Mutating a minibinder against a universal stress protein

The starting design is a 91-residue minibinder that lays its first strand alongside a strand of its target, a universal stress protein from Pseudomonadota.

Target sequence: MKMLLPLDGSESSLLAVRHAIRLVREGLDASFVLANVQEPTHLYELMMTRDAAVVEEASAAAGAHALQAGAALLAEAGIACESEVATGDPSHMLVDILERYQCDAVIMSARGAGTLRAALMGSVSEALLHASPVPVTIVKADVVTEAPASQDEDE

Starting design: EKVIHVFKFREPATEEEVEAILEFAEENGLVMIEKEGNYFRAKLPGASEDDFIEIDPDGKRLTLTTSGGSDRLALIAFRLASFAYRLLSRR

In silico complex, binder last:
């Protein structure tokens, strides 16, 4: 089977890669597609001040950087993967990628257990759960030391 | 680590479909530790109480959650989610 791993360059996105490695080590026969989506708002700001060729190179470099740690983890585990960087709306591009590569499922991290959104998944994860034609697996870190200071505090 | 398998389908899961998912879980070596209507929780024999699978149908959505860090449970949960997806998506 083939599985999509959306990565955004954060450490929390690597939870999905580590989970995928666990499944393969336990006997899952799978290959992976690592995907990063560059959002147009960031690129538009660069285009207002730069040549199109410079913007394209910067976008490609940012996408490759976002995938770098995940690809390294899979390589260390001896697991084959393909990589793609796309530009556009994350959920639309991820659905396009998973269809073009004929992925059978998606593994991605929820937004990390940060104080601003501890109870919510990230916007990309939410959108993909609604749009994906295949199963989506959300990997979330355990709540260890992130308990609120008190029930009444807003810090 | 907590792993959440989420998918949606055209109709709510029936009692018969939930029972089929439960039977598949038992064929993979899980034992039931809780069942309430179409909700159930299961674990591997001898596993700690923190190392379990939880299945929660809610309307046209099914959530399968694993708690704990057992690699064996993670694979069983993935296979169970894949089975449930195929069962519920072909209606």
């Amino acid at each position: 089977m083939k599985m999509l791993l959306p990565l955004d360059g954060s450490e929390s996105s690597l939870l999905a890669v580590r989970h995928a490695i666990r499944l393969v080590r336990e006997g899952l026969d799978a290959s992976f597609v690592l995907a990063n989506v560059q959002e147009p708002t960031h690129l538009y700001e660069l285009m207002m001040t730069r040549d199109a060729a410079v913007v394209e190179e910067a976008s490609a470099a940012a996408g490759a950087h976002a995938l770098q740690a995940g690809a390294a983890l899979l390589a260390e585990a001896g697991i084959a993967c393909e990589s793609e960087v796309a530009t556009g709306d994350p959920s639309h591009m991820l659905v396009d990628i998973l269809e073009r590569y004929q992925c059978d499922a998606v593994i991605m991290s929820a937004r990390g257990a940060g104080t601003l959104r501890a109870a919510l998944m990230g916007s990309v994860s939410e959108a993909l759960l609604h749009a994906s034609p295949v199963p989506v697996t959300i990997v979330k870190a355990d709540v260890v030391t992130e308990a609120p200071a008190s029930q009444d505090e807003d810090e | 680590e907590k792993v959440i398998h989420v998918f949606k389908f055209r109709e709510p899961a029936t009692e018969e479909e939930v029972e089929a998912i439960l039977e598949f879980a038992e064929e993979n070596g899980l034992v039931m530790i809780e069942k309430e209507g179409n909700y159930f929780r299961a674990k591997l024999p001898g596993a700690s109480e923190d190392d379990f699978i939880e299945i929660d149908p809610d309307g046209k959505r099914l959530t399968l959650t694993t708690s704990g860090g057992s690699d064996r449970l993670a694979l069983i949960a993935f296979r169970l989610a894949s089975f449930a997806y195929r069962l519920l998506s072909r209606r």

Binder Lys2, Ile4 and Val6 form backbone hydrogen bonds with target Lys140, Ile138 and Val136. The binder's second helix runs from Asp71, beside target Arg22, through Phe78, against target Met1, Met3, Leu23 and Leu28, to Tyr85, on target Pro135. All structures and effects on binding here are computed rather than measured, reflecting how a predictive model rates the interface. Each variant is compared with the baseline, the best design so far.

What does E1R/D71R do? It is predicted to be strongly deleterious, and no reliable bound arrangement emerges. Binder Glu1 and Asp71 both form salt bridges with target Arg22 in the baseline. Two arginines in their place would plausibly turn that attraction into repulsion.

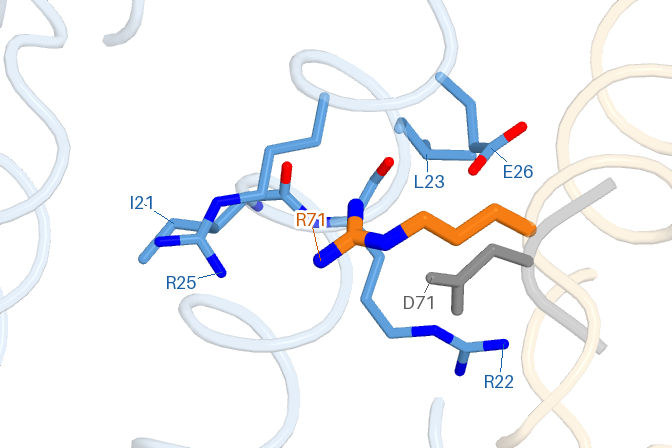
D71R is overlaid on the earlier pose near target Arg22 and Glu26, with the old side chain gray, the new one orange and target residues blue. Each close-up shows one of several predicted models, with close polar atoms joined by dashes; only those that persist from model to model count as bonds in the text.

How does E1K/H5F/L75A fare? The predicted effect is strongly deleterious, with the binder's placement left uncertain. Lys1 would bring positive charge toward target Arg22, Phe5 cannot keep the histidine's hydrogen bond to target Thr137, and Ala75 offers less to pack against target Glu26. Any of these could contribute.

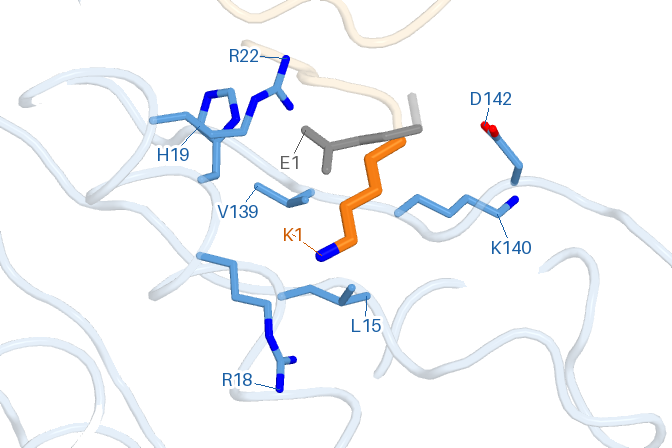
E1K is overlaid on the earlier pose near target His19, Arg22 and Val139.

What about V3Q/S70G? This pair is predicted to be highly deleterious and yields no dependable complex. Binder Val3 rests against target His19 and Val139, a spot that may suit a longer, polar glutamine poorly. Binder Ser70 bonds to target Arg22 through its backbone, which glycine could still do, although it might loosen the loop.

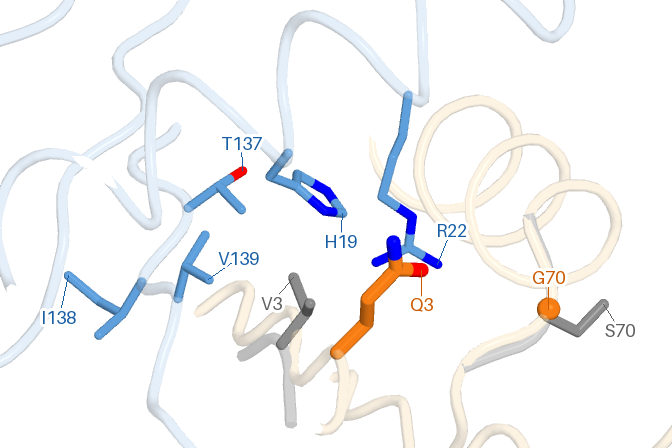
V3Q and S70G are overlaid on the earlier pose near target His19, Arg22 and Val139.

What follows from E1S/K8N? It is predicted to be neutral, so the baseline stands. Binder Ser1 gives up the bonds to target His19 and Arg22 and only grazes the target. At binder position 8, a hydrogen bond moves from the backbone of target His130 to that of Leu129. Glu1 thus seems dispensable, unless Asn8 compensates.

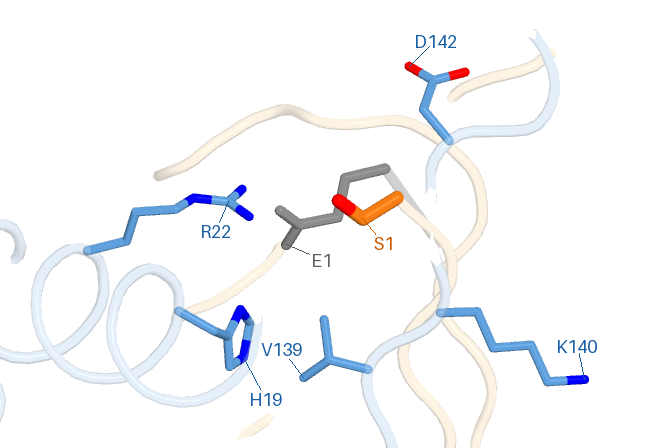
E1S is shown with target His19, Arg22, Val139 and Asp142.

How does K2I/K8N/D50E compare? It is predicted to be beneficial and becomes the baseline. Binder Ile2 keeps the backbone pairing with target Lys140 and adds nonpolar packing on target Leu116, a plausible but unisolated source of the gain. Binder Asn8 only brushes target Leu129, and position 50 has no lasting contact before or after. Elsewhere, binder Arg61 gains a salt bridge with target Glu126, and binder Tyr85 reaches target Val134.

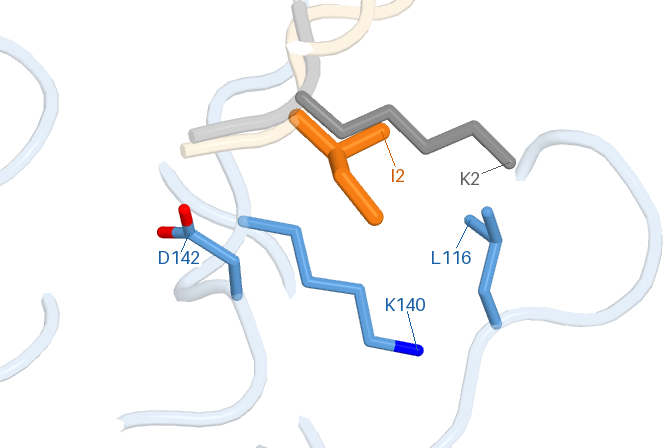
K2I is shown with target Leu116, Lys140 and Asp142.

What happens with E1R/H5F/N8V? A strongly deleterious effect is predicted, without a trustworthy pose. Binder position 1 again becomes positive beside target Arg22, and position 5 again loses its ability to hydrogen-bond to target Thr137. Valine also removes the polar group at binder position 8, so the causes cannot be separated.

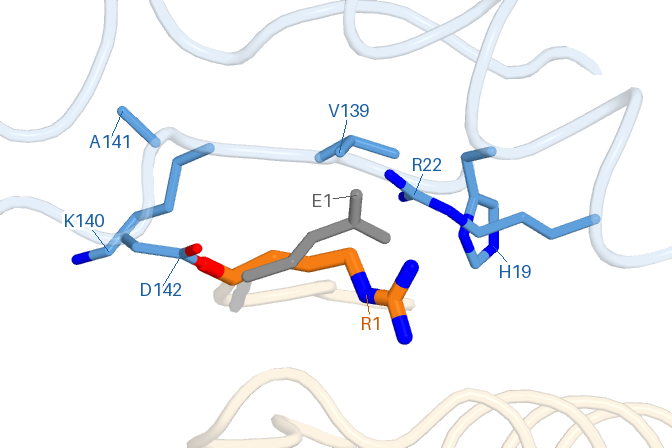
E1R is shown with target His19, Arg22 and Val139.

Where does L80T/Y85F lead? The pair is predicted to be beneficial, and both mutations are carried forward. Binder Phe85 loses the tyrosine's hydrogen bond to the backbone of target Pro133 but still packs on target Val134 and Pro135, suggesting that the ring is enough on this nonpolar patch. Neither residue at binder position 80 holds a target contact, so the contacts do not explain the gain.

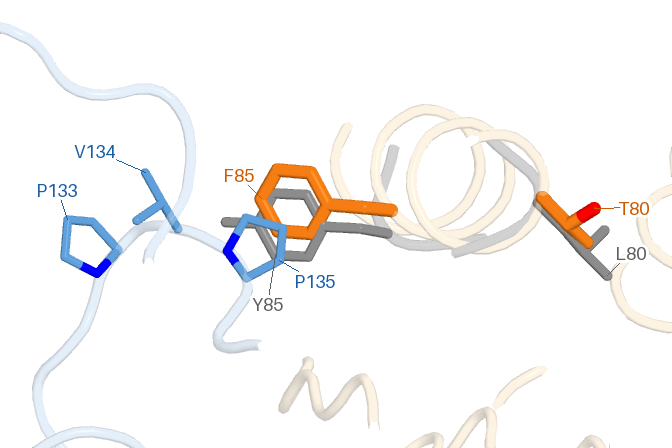
Y85F and L80T are shown with target Pro133, Val134 and Pro135.

What is the effect of I4M/R61E/F78L? The prediction is neutral, and the baseline is kept. Binder Met4 preserves the strand pairing, Glu61 loses the salt bridge to target Glu126, and Leu78 touches target Met3 and Leu28 but no longer Met1 or Leu23. The binder shifts, bringing its Leu75 and Arg79 to target Gly27 and its Ala81 to target Pro135, which may offset the losses.

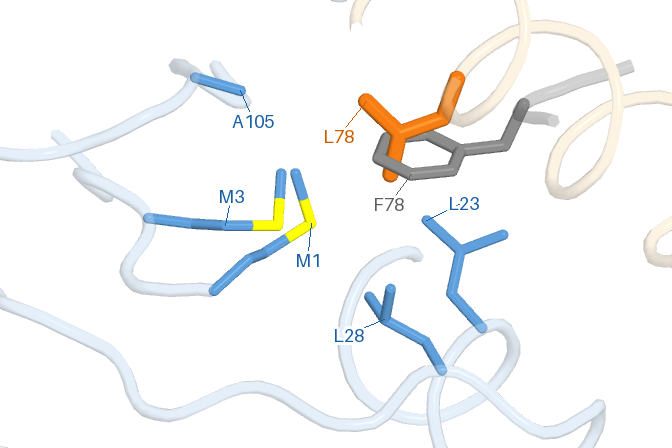
F78L is shown with target Met1, Met3, Leu23 and Leu28.

How does I2V/F78Y turn out? It is predicted to be strongly deleterious. The shorter binder Val2 packs on target Asp142 instead of Leu116. Binder Tyr78 gains a hydrogen bond to target Thr137 but leaves target Leu28, while the pose moves and the bridge from binder Arg61 disappears. The lost nonpolar packing may outweigh the new bond.

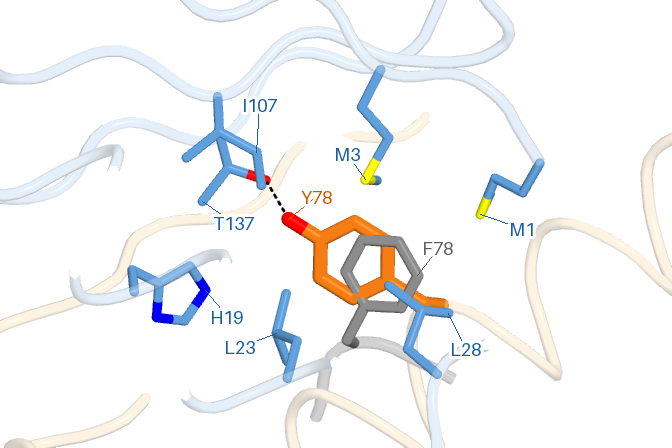
F78Y is shown with target Met1, Met3, Leu23, Leu28 and Thr137.

What comes of D71F/R72M/A74Q? These mutations are together predicted to be highly deleterious. Binder Phe71 packs on target Arg22, Leu23 and Glu26 but cannot form a salt bridge. Binder Met72 loses a faint contact with target Glu26, and Gln74 merely skims target His19. Binder Phe7 gains packing on target Val134, while the Arg61 bridge goes. A likely reading is that bulk is a poor substitute for negative charge beside target Arg22.

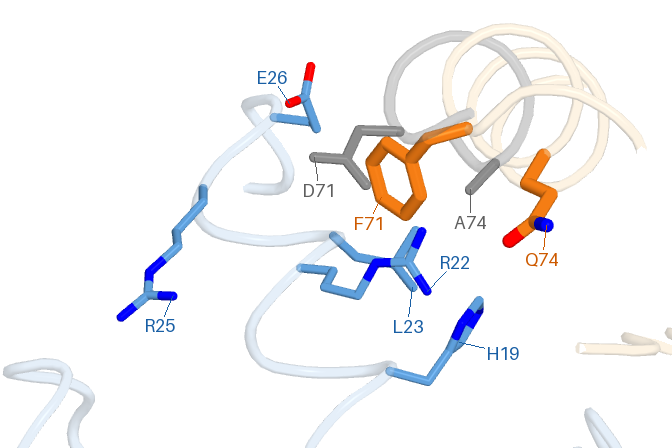
D71F and A74Q are shown with target His19, Arg22, Leu23 and Glu26.

What does I2F/R41Q/F85L do? Its predicted effect is strongly deleterious. Binder Phe2 adds a backbone hydrogen bond to target Asp142 but misses Leu116, and binder Leu85 retains target Pro135 but not Val134. Binder position 41 makes no steady contact either way. Weaker packing at two separate sites could account for the drop.

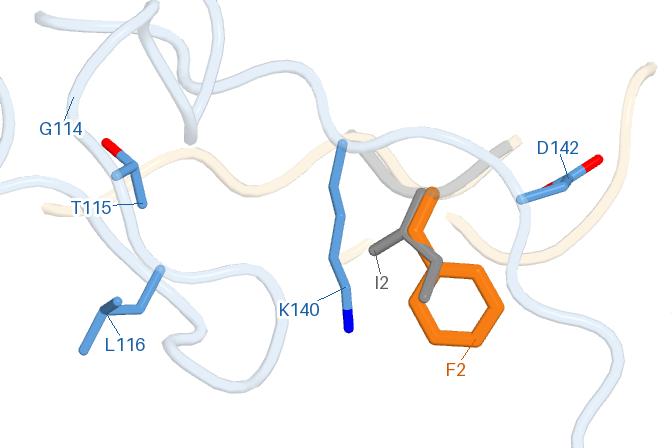
I2F is shown with target Leu116, Lys140 and Asp142.

What about E1S/I4P/E50R? It is predicted to be severely deleterious, leaving no reliable docked structure. Ser1 was tolerated earlier, and binder Glu50 has no stable target contact. Suspicion falls on binder Pro4, because proline lacks the backbone amide hydrogen used in strand pairing and would likely disrupt the match with target Ile138.

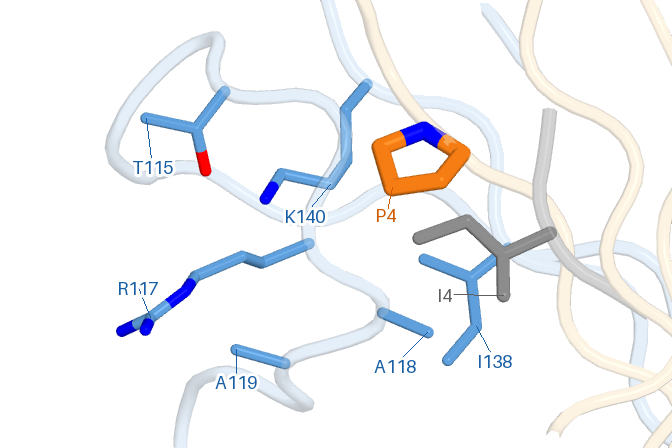
I4P is overlaid on the earlier pose near target Ile138 and Lys140.

How does I4M/V6W fare? This variant is predicted to be neutral and is not adopted. Both backbone pairings survive, binder Met4 adds packing on target Ile138, and binder Trp6 reaches target Met121 as well as Leu129. There appears to be room for larger side chains here, but little reward.

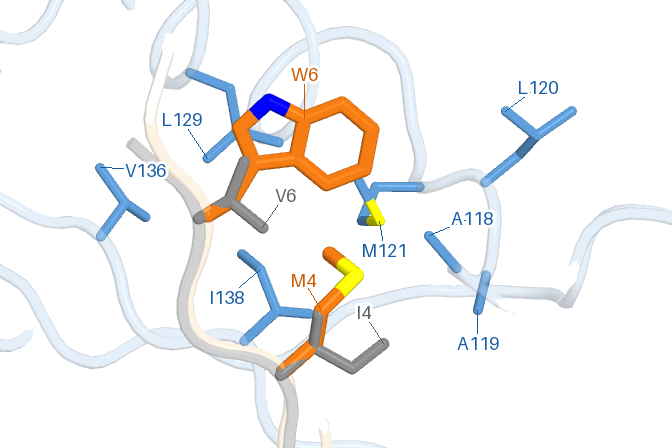
I4M and V6W are shown with target Met121, Leu129, Val136 and Ile138.

What happens with E1F/D71S/F78D? The prediction is strongly deleterious, and the binder finds no dependable position. The mutations at binder positions 1 and 71 remove both acidic partners of target Arg22. Binder Asp78 would also place a charge among target methionines and leucines, where shedding water is probably costly.

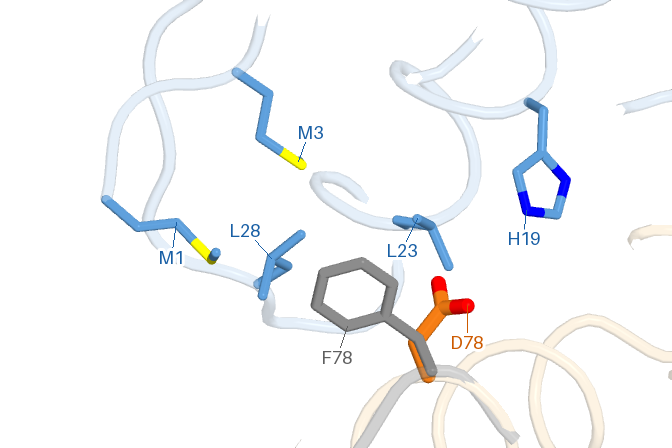
F78D is overlaid on the earlier pose near target Met1, Met3, Leu23 and Leu28.

How does I2R/S67V compare? It is predicted to be highly deleterious. Binder Arg2 still pairs with target Lys140 but loses the packing on Leu116, while binder position 67 remains without a steady contact. Farther along the strand, binder Val6 and Asn8 lose their hydrogen bonds to the backbone of target Val136 and Leu129, suggesting that the pairing frays.

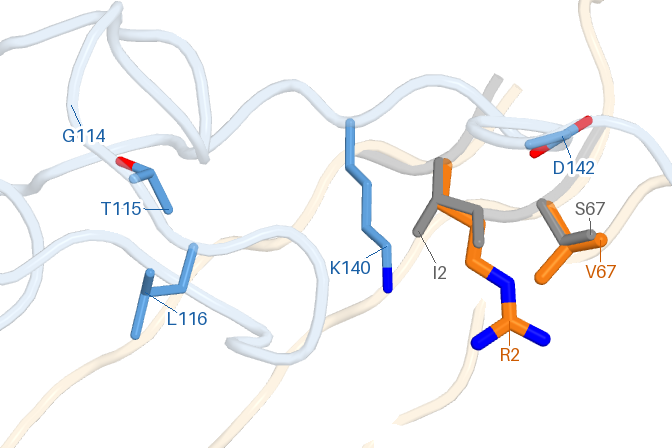
I2R is shown with target Leu116, Lys140 and Asp142.

What is the effect of E1S/R72K/F78Q? It is predicted to be strongly beneficial and becomes the baseline. Binder Ser1 relinquishes the salt bridge to target Arg22, Lys72 grazes target Glu26 as the arginine did, and Gln78 keeps only target Leu23 of the phenylalanine's partners. The Arg61 bridge is lost too. These contacts do not explain the improvement, and no single mutation can be credited.

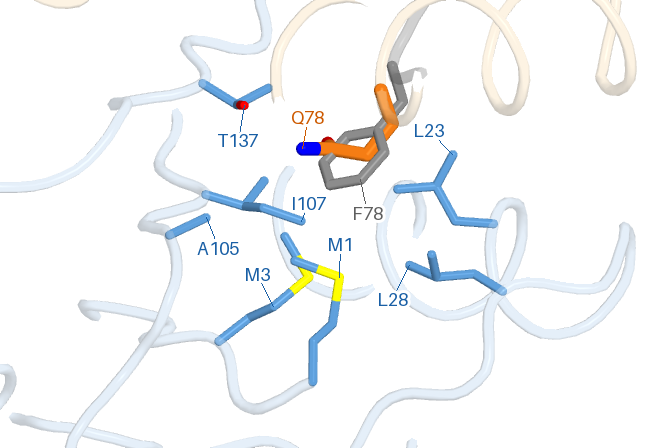
F78Q is shown with target Met1, Met3, Leu23 and Leu28.

That variant is the best overall, predicted to be far better than the start and to have a confidently modelled interface. It carries E1S/K2I/K8N/D50E/R72K/F78Q/L80T/Y85F.

Final design: SIVIHVFNFREPATEEEVEAILEFAEENGLVMIEKEGNYFRAKLPGASEEDFIEIDPDGKRLTLTTSGGSDKLALIAQRTASFAFRLLSRR

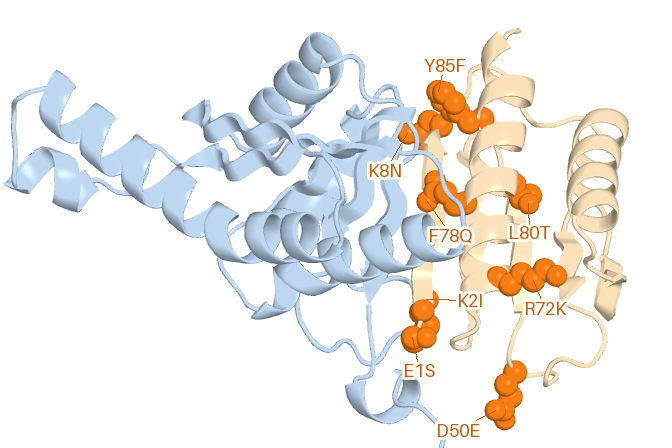
The final complex is shown with the target pale blue, the binder pale orange and side chains that differ from the start as orange spheres.

The predictions favor a binder whose positions 2, 4 and 6 pair by backbone with target Lys140, Ile138 and Val136. Isoleucine is the preferred residue at binder position 2, although its contact with target Leu116 does not persist in the final model. Positions 4 and 6 accept larger nonpolar side chains. Binder Val3 lies on target His19, while binder His5 and Asn8 supply hydrogen bonds to target Thr137 and Leu129.

Along the binder's helix, the predictions favor acidic Asp71 facing target Arg22, Leu75 against target residues 26 to 28, and an aromatic Phe85 over target Val134 and Pro135. Position 78 does not seem to need a ring, since uncharged glutamine appears in the best design. The salt bridges from binder Glu1 and Arg61 also appear optional.

The changes to avoid, all inferred from combined mutations, are positive charge near target Arg22, loss of binder Asp71, proline in the pairing strand, glutamine at binder position 3, phenylalanine at 5, and aspartate or tyrosine at 78.